# Reviewing a minibinder for a Spirulina YbjN domain-containing protein

A tyrosine on one helix of the target, a YbjN domain-containing protein from Spirulina, marks the site where a strand, a loop and the helices of a 66-residue minibinder converge. All structures and outcomes here are computed predictions for that interface, not measurements.

Target sequence: MTLFDLVVETLKTDDWSFNIVEPGETIAFGITLDSGQFRCYFCVDDENDCIQLVTVMPAAAPAEKFAPLCEFICRANYGLPLGGLAIDLTDGEMQYKTSISLHDVPANMNMIRNLMYPNFTMVDLYFPALMKIVYGDVDPETMMAIIDQQLEDEDDEDEDDDFLNDHFSPHDLN

Starting binder: VKTFKRSRRFRKIMLFLLRVFFSKGYGRKFKDIDEDDFKELVSKNVDEEDQEVFLSLFRLLKARAQ

That tyrosine, target Y117, touches binder F4, F10, M14 and V53 and hydrogen-bonds with binder R6 and D50. The binder's first helix also covers a nonpolar patch around target P81, L82, P118 and M122, and turns basic side chains toward the target's acidic stretch from D148 to D161. Each design mutates the binder of the best design so far, and only improvements carry forward.

## K to D at position 12, F to I at position 16

This variant is predicted to bind worse. In the first helix, binder K12 forms a salt bridge with target D158, whereas aspartate puts a like charge near target E154. Repulsion plausibly outweighs the new packing of binder I16 against target L164, though the mutations are not tested separately.

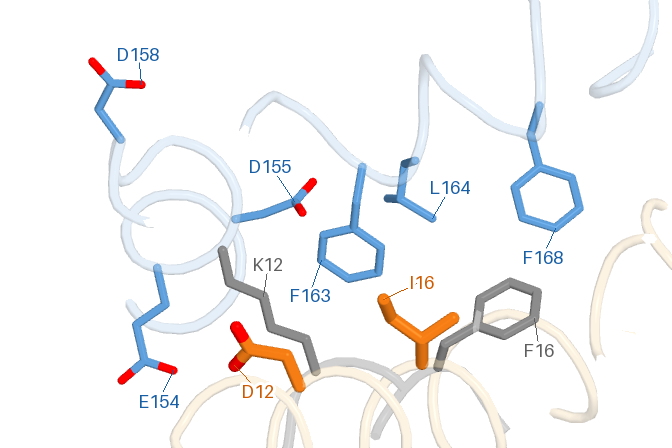
K to D at 12 and F to I at 16, with old side chains gray, new ones orange and target residues, including E154, D158 and L164, blue. These views use one predicted model apiece and draw its polar contacts as dashes; only those that persist from model to model count as bonds in the text.

## R to K at position 8, V to L at position 53

The sequence with these mutations binds more loosely in the model. In the first helix, binder R8 bonds to target E157 and the backbone of E154, while lysine only grazes E157. In the fourth helix, binder L53 adds contact with target N114, but binder R6 and F10 lose target Y117, perhaps because the larger side chain disturbs its surroundings.

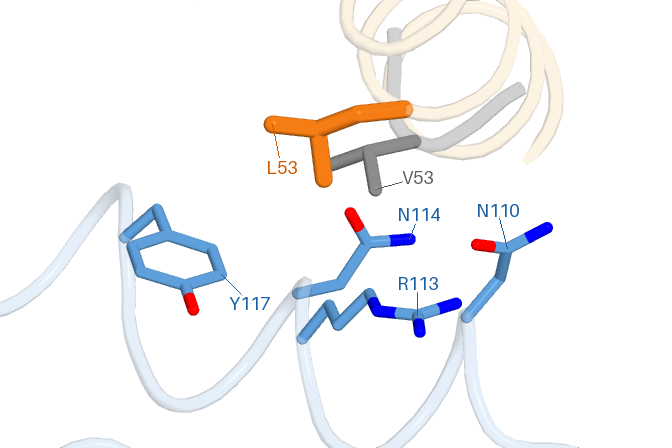
V to L at 53, beside target R113, N114 and Y117.

## F to R at position 22, G to R at position 25

The computed interface is likely better than that of the starting design, and this becomes the best design so far. Binder position 22, in the first helix, trades packing against target A76, G79 and L80 for a salt bridge to D148, contact with M144 and a hydrogen bond to the R75 backbone. In the second helix, binder R25 lies against target D155 and pairs with D156. Both arginines appear to suit this acidic surface, and neither can take sole credit.

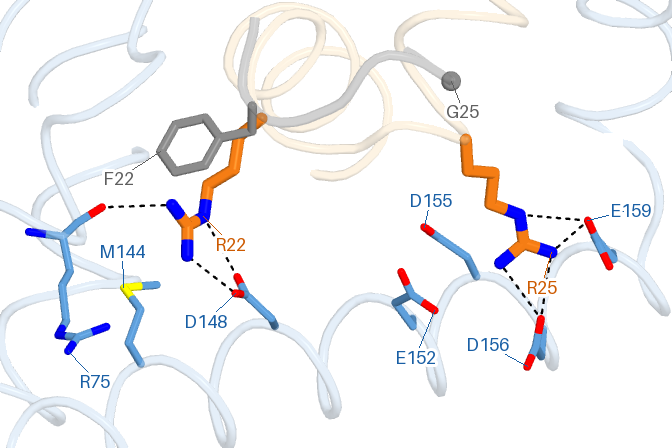
F to R at 22 and G to R at 25, with target R75, M144, D148, D155 and D156.

## R to H at position 9, I to L at position 13

These mutations appear to leave predicted binding about the same, and are not kept. Binder H9 gives up the arginine's contact with target F163, which binder L13 only brushes. I13 has no lasting contact in the best design so far, so little seems to be at stake in these first-helix swaps.

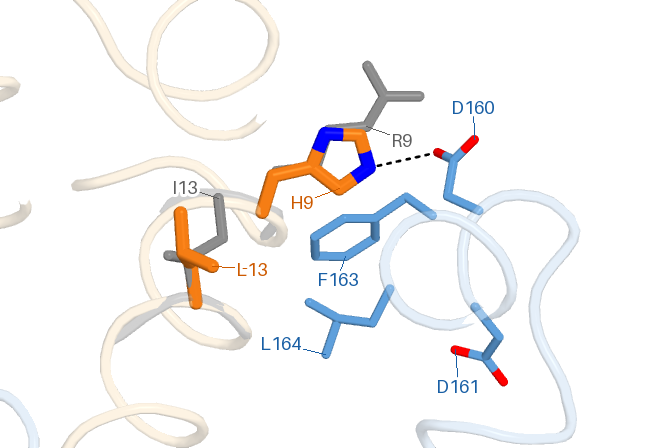
R to H at 9 and I to L at 13, near target D161 and F163.

## L to K at position 18, V to S at position 53

Modelled with the target, this variant seems a far weaker binder, and it cannot be placed reliably. Binder L18, in the first helix, normally nestles against target L82, P118 and M122, where burying a charge would probably be costly. Serine may also weaken the packing that binder V53 provides against target Y117.

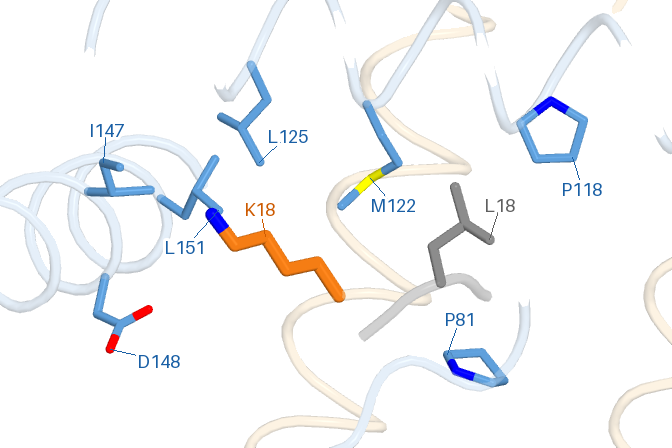
L to K at 18, laid onto the earlier design's pose near target P81, P118 and M122.

## F to L at position 4, R to V at position 22

For this variant, the predicted interface is far worse, with no dependable bound arrangement. Binder F4 sits on the strand, sharing a backbone hydrogen bond with target T32 while its ring lies among target W16, I31, L33, Y117 and F120. Leucine may underfill that pocket, and valine cannot reproduce the salt bridge from binder R22 to target D148.

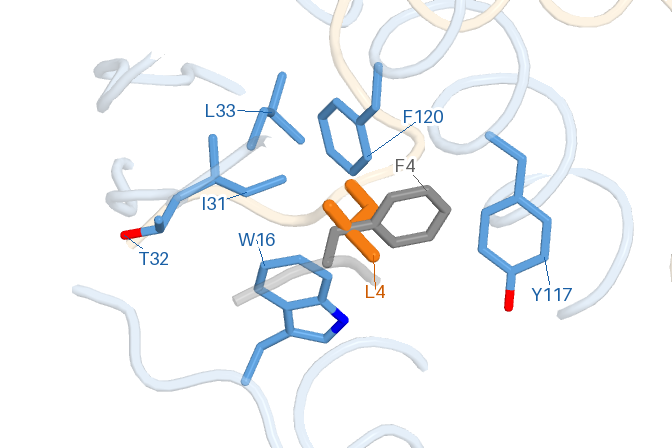
F to L at 4, overlaid on the earlier design's pose among target W16, I31, L33, Y117 and F120.

## D to N at position 34, D to M at position 50

This sequence is expected to hold the target more loosely. Binder position 34, in a loop, makes no stable contact either way. In the fourth helix, binder M50 still touches target Y117 but lacks the aspartate's hydrogen bond, and the bond from binder R6 goes too. The tyrosine may therefore favor polar partners alongside its packing.

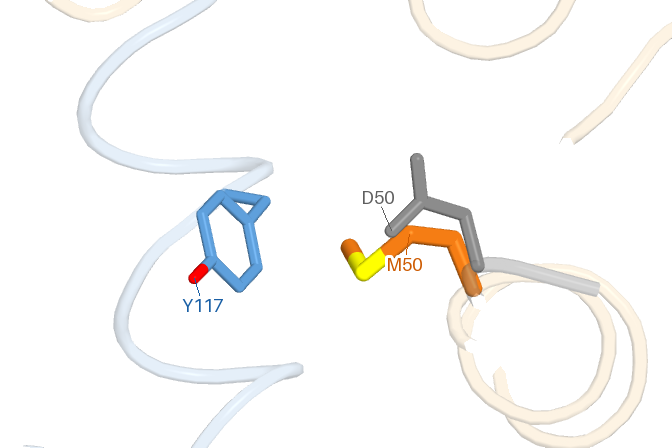
D to M at 50, beside target Y117.

## L to F at position 18, K to M at position 44

The modelled interface is likely worse than that of the best design so far. Binder F18 retains the leucine's partners and adds target P81, but binder R19 loses its salt bridge to target D148. Position 44, in the binder's third helix, has no regular partner before or after. The ring may be too bulky despite its wider contact.

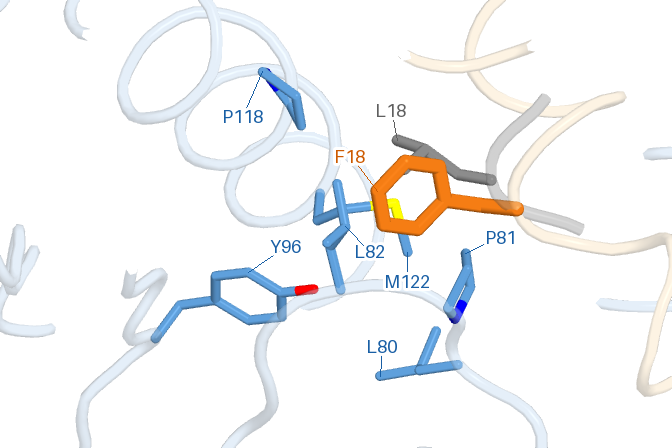
L to F at 18, among target P81, L82, P118 and M122.

## L to Y at position 17, V to G at position 53

This pair appears to impair predicted binding severely, leaving the binder's placement uncertain. Binder L17, in the first helix, only skims target P81, so its contacts explain little. Glycine removes the binder side chain that meets target R113, N114 and Y117, and may also destabilize the fourth helix.

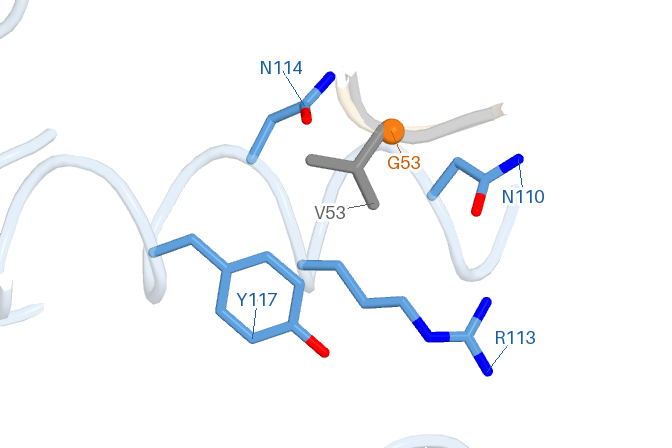
V to G at 53, with target R113, N114 and Y117.

## I to K at position 13, L to H at position 17

In the model this looks like a much weaker binder, with no trustworthy position on the target. Binder I13 and L17 hardly engage the target, so lost contacts do not explain the result. Polar replacements might instead upset how the first helix packs within the binder.

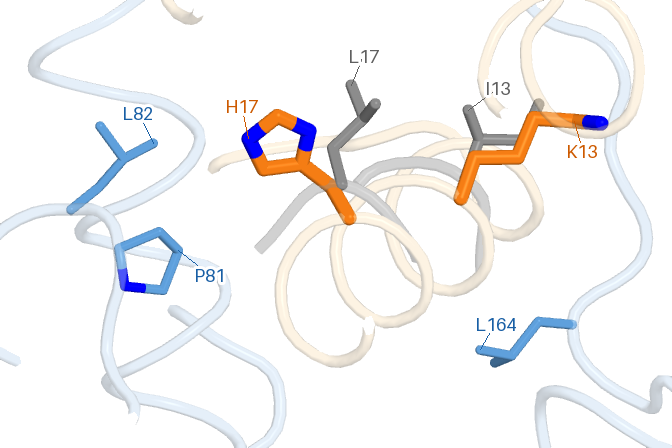
I to K at 13 and L to H at 17, near target P81, L82 and L164.

## R to L at position 19, F to Y at position 21

This variant is predicted to bind about as well, and is not carried forward. In the first helix, binder L19 exchanges a salt bridge with target D148 for glancing contacts around target M122 and L125. Binder Y21 meets target G79 and P81 as phenylalanine does, suggesting room for the hydroxyl.

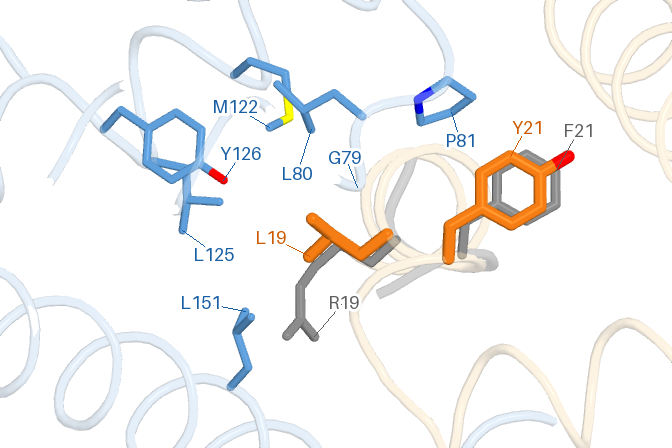
R to L at 19 and F to Y at 21, with target G79, P81, M122 and L125.

## L to Y at position 18, N to S at position 45

The resulting sequence is computed to bind far more loosely. Binder Y18 keeps the leucine's contacts, reaches target L80 and P81, and hydrogen-bonds to the target L82 backbone. However, binder K12 and R25 lose salt bridges to target D155 and D156, and binder position 45, in the third helix, loses a faint contact with target F163. Accommodating the ring may shift the binder away from the acidic stretch.

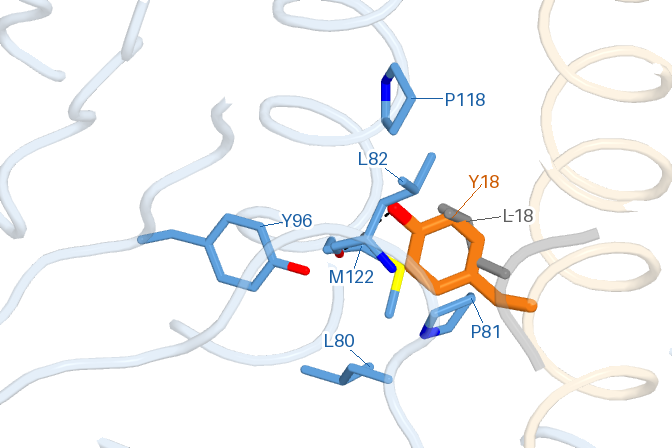
L to Y at 18, among target L80, P81, L82, P118 and M122.

## F to Y at position 16, K to L at position 29

The predicted interface likely falls below that of the best design so far. Neither ring at binder position 16 engages the target consistently. In the second helix, binder L29 rests against target H167 and F168 but forfeits the lysine's hydrogen bond to N165, while binder R8 loses its salt bridge to target D158. The added packing seems not to repay those losses.

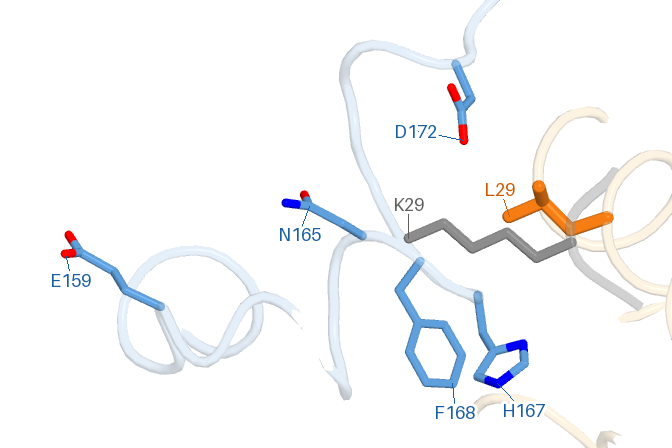
K to L at 29, near target N165, H167 and F168.

## L to N at position 18, I to H at position 33

These mutations appear to weaken modelled binding greatly, and no credible complex emerges. Binder L18 covers the target's nonpolar patch, and binder I33, in a loop, leans on target F168. Both replacements are more polar and probably suit those surfaces poorly.

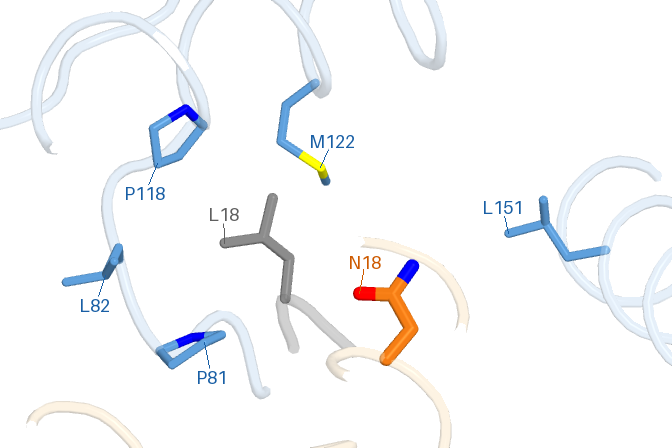
L to N at 18, superimposed on the earlier design's pose by target L82, P118 and M122.

## R to F at position 6, D to S at position 32

Modelled in complex, this design is seemingly a weaker binder. Binder F6, in the loop after the strand, gains packing with target F120 and T121 but drops the arginine's hydrogen bond to Y117. In the second helix, binder position 32 loses a marginal contact with target F168. The result again suggests that hydrogen bonding to the tyrosine matters.

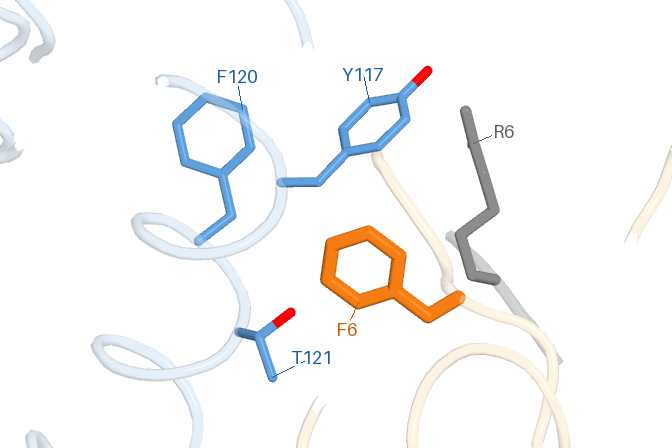
R to F at 6, beside target Y117, F120 and T121.

## D to A at position 32, V to A at position 53

This variant is predicted to bind better, and both mutations are kept. Binder A53 stays against target Y117, touches N110 in place of R113, and hydrogen-bonds through its backbone to N114. A smaller side chain may let the helix settle closer. Binder A32 merely swaps a light touch on target F168 for one on L173, though removing a negative charge could help against so acidic a target.

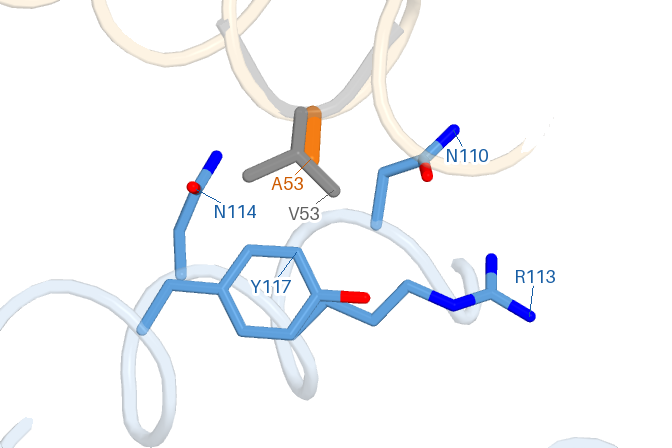
V to A at 53, with target N110, R113, N114 and Y117.

## The final design

The best design overall carries F to R at position 22, G to R at position 25, D to A at position 32 and V to A at position 53. It is predicted to bind far better than the start, with a confidently modelled interface.

Final sequence: VKTFKRSRRFRKIMLFLLRVFRSKRYGRKFKAIDEDDFKELVSKNVDEEDQEAFLSLFRLLKARAQ

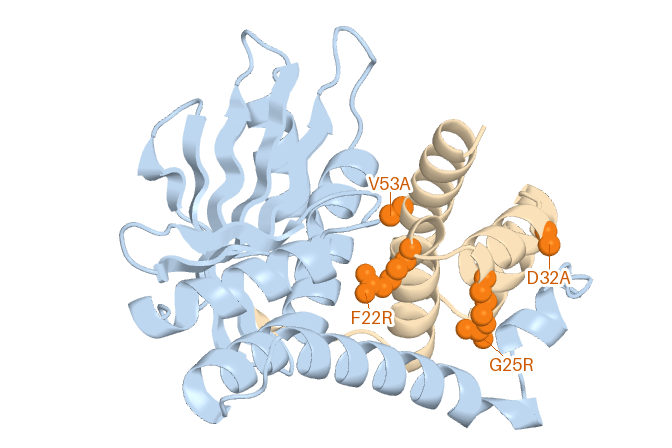
The whole final complex, with the target pale blue, the binder pale orange and side chains that differ from the start as orange spheres.

## What this target wants from a binder

Because the mutations come in pairs, preferences at single positions remain inferences. The predictions favor a nonpolar center, with binder F4 in the pocket by target W16 and F120, binder F10 and M14 on target Y117, and binder L18 against target L82, P118 and M122. Every design replacing that leucine fares worse, whether with a charged, polar or aromatic residue.

Around target Y117, they favor hydrogen-bonding side chains at binder positions 6 and 50, and alanine at 53, where leucine, serine and glycine all appear in poorer designs. Toward the acidic stretch, they favor basic residues at binder positions 8, 12, 22 and 25, although partners can shift: binder R25 ends up paired with target E152. Binder positions 9, 19 and 21 seem more tolerant.

The predictions argue against an acid at binder position 12, polar replacements at 13 and 17, and giving up hydrogen bonds for extra nonpolar contact.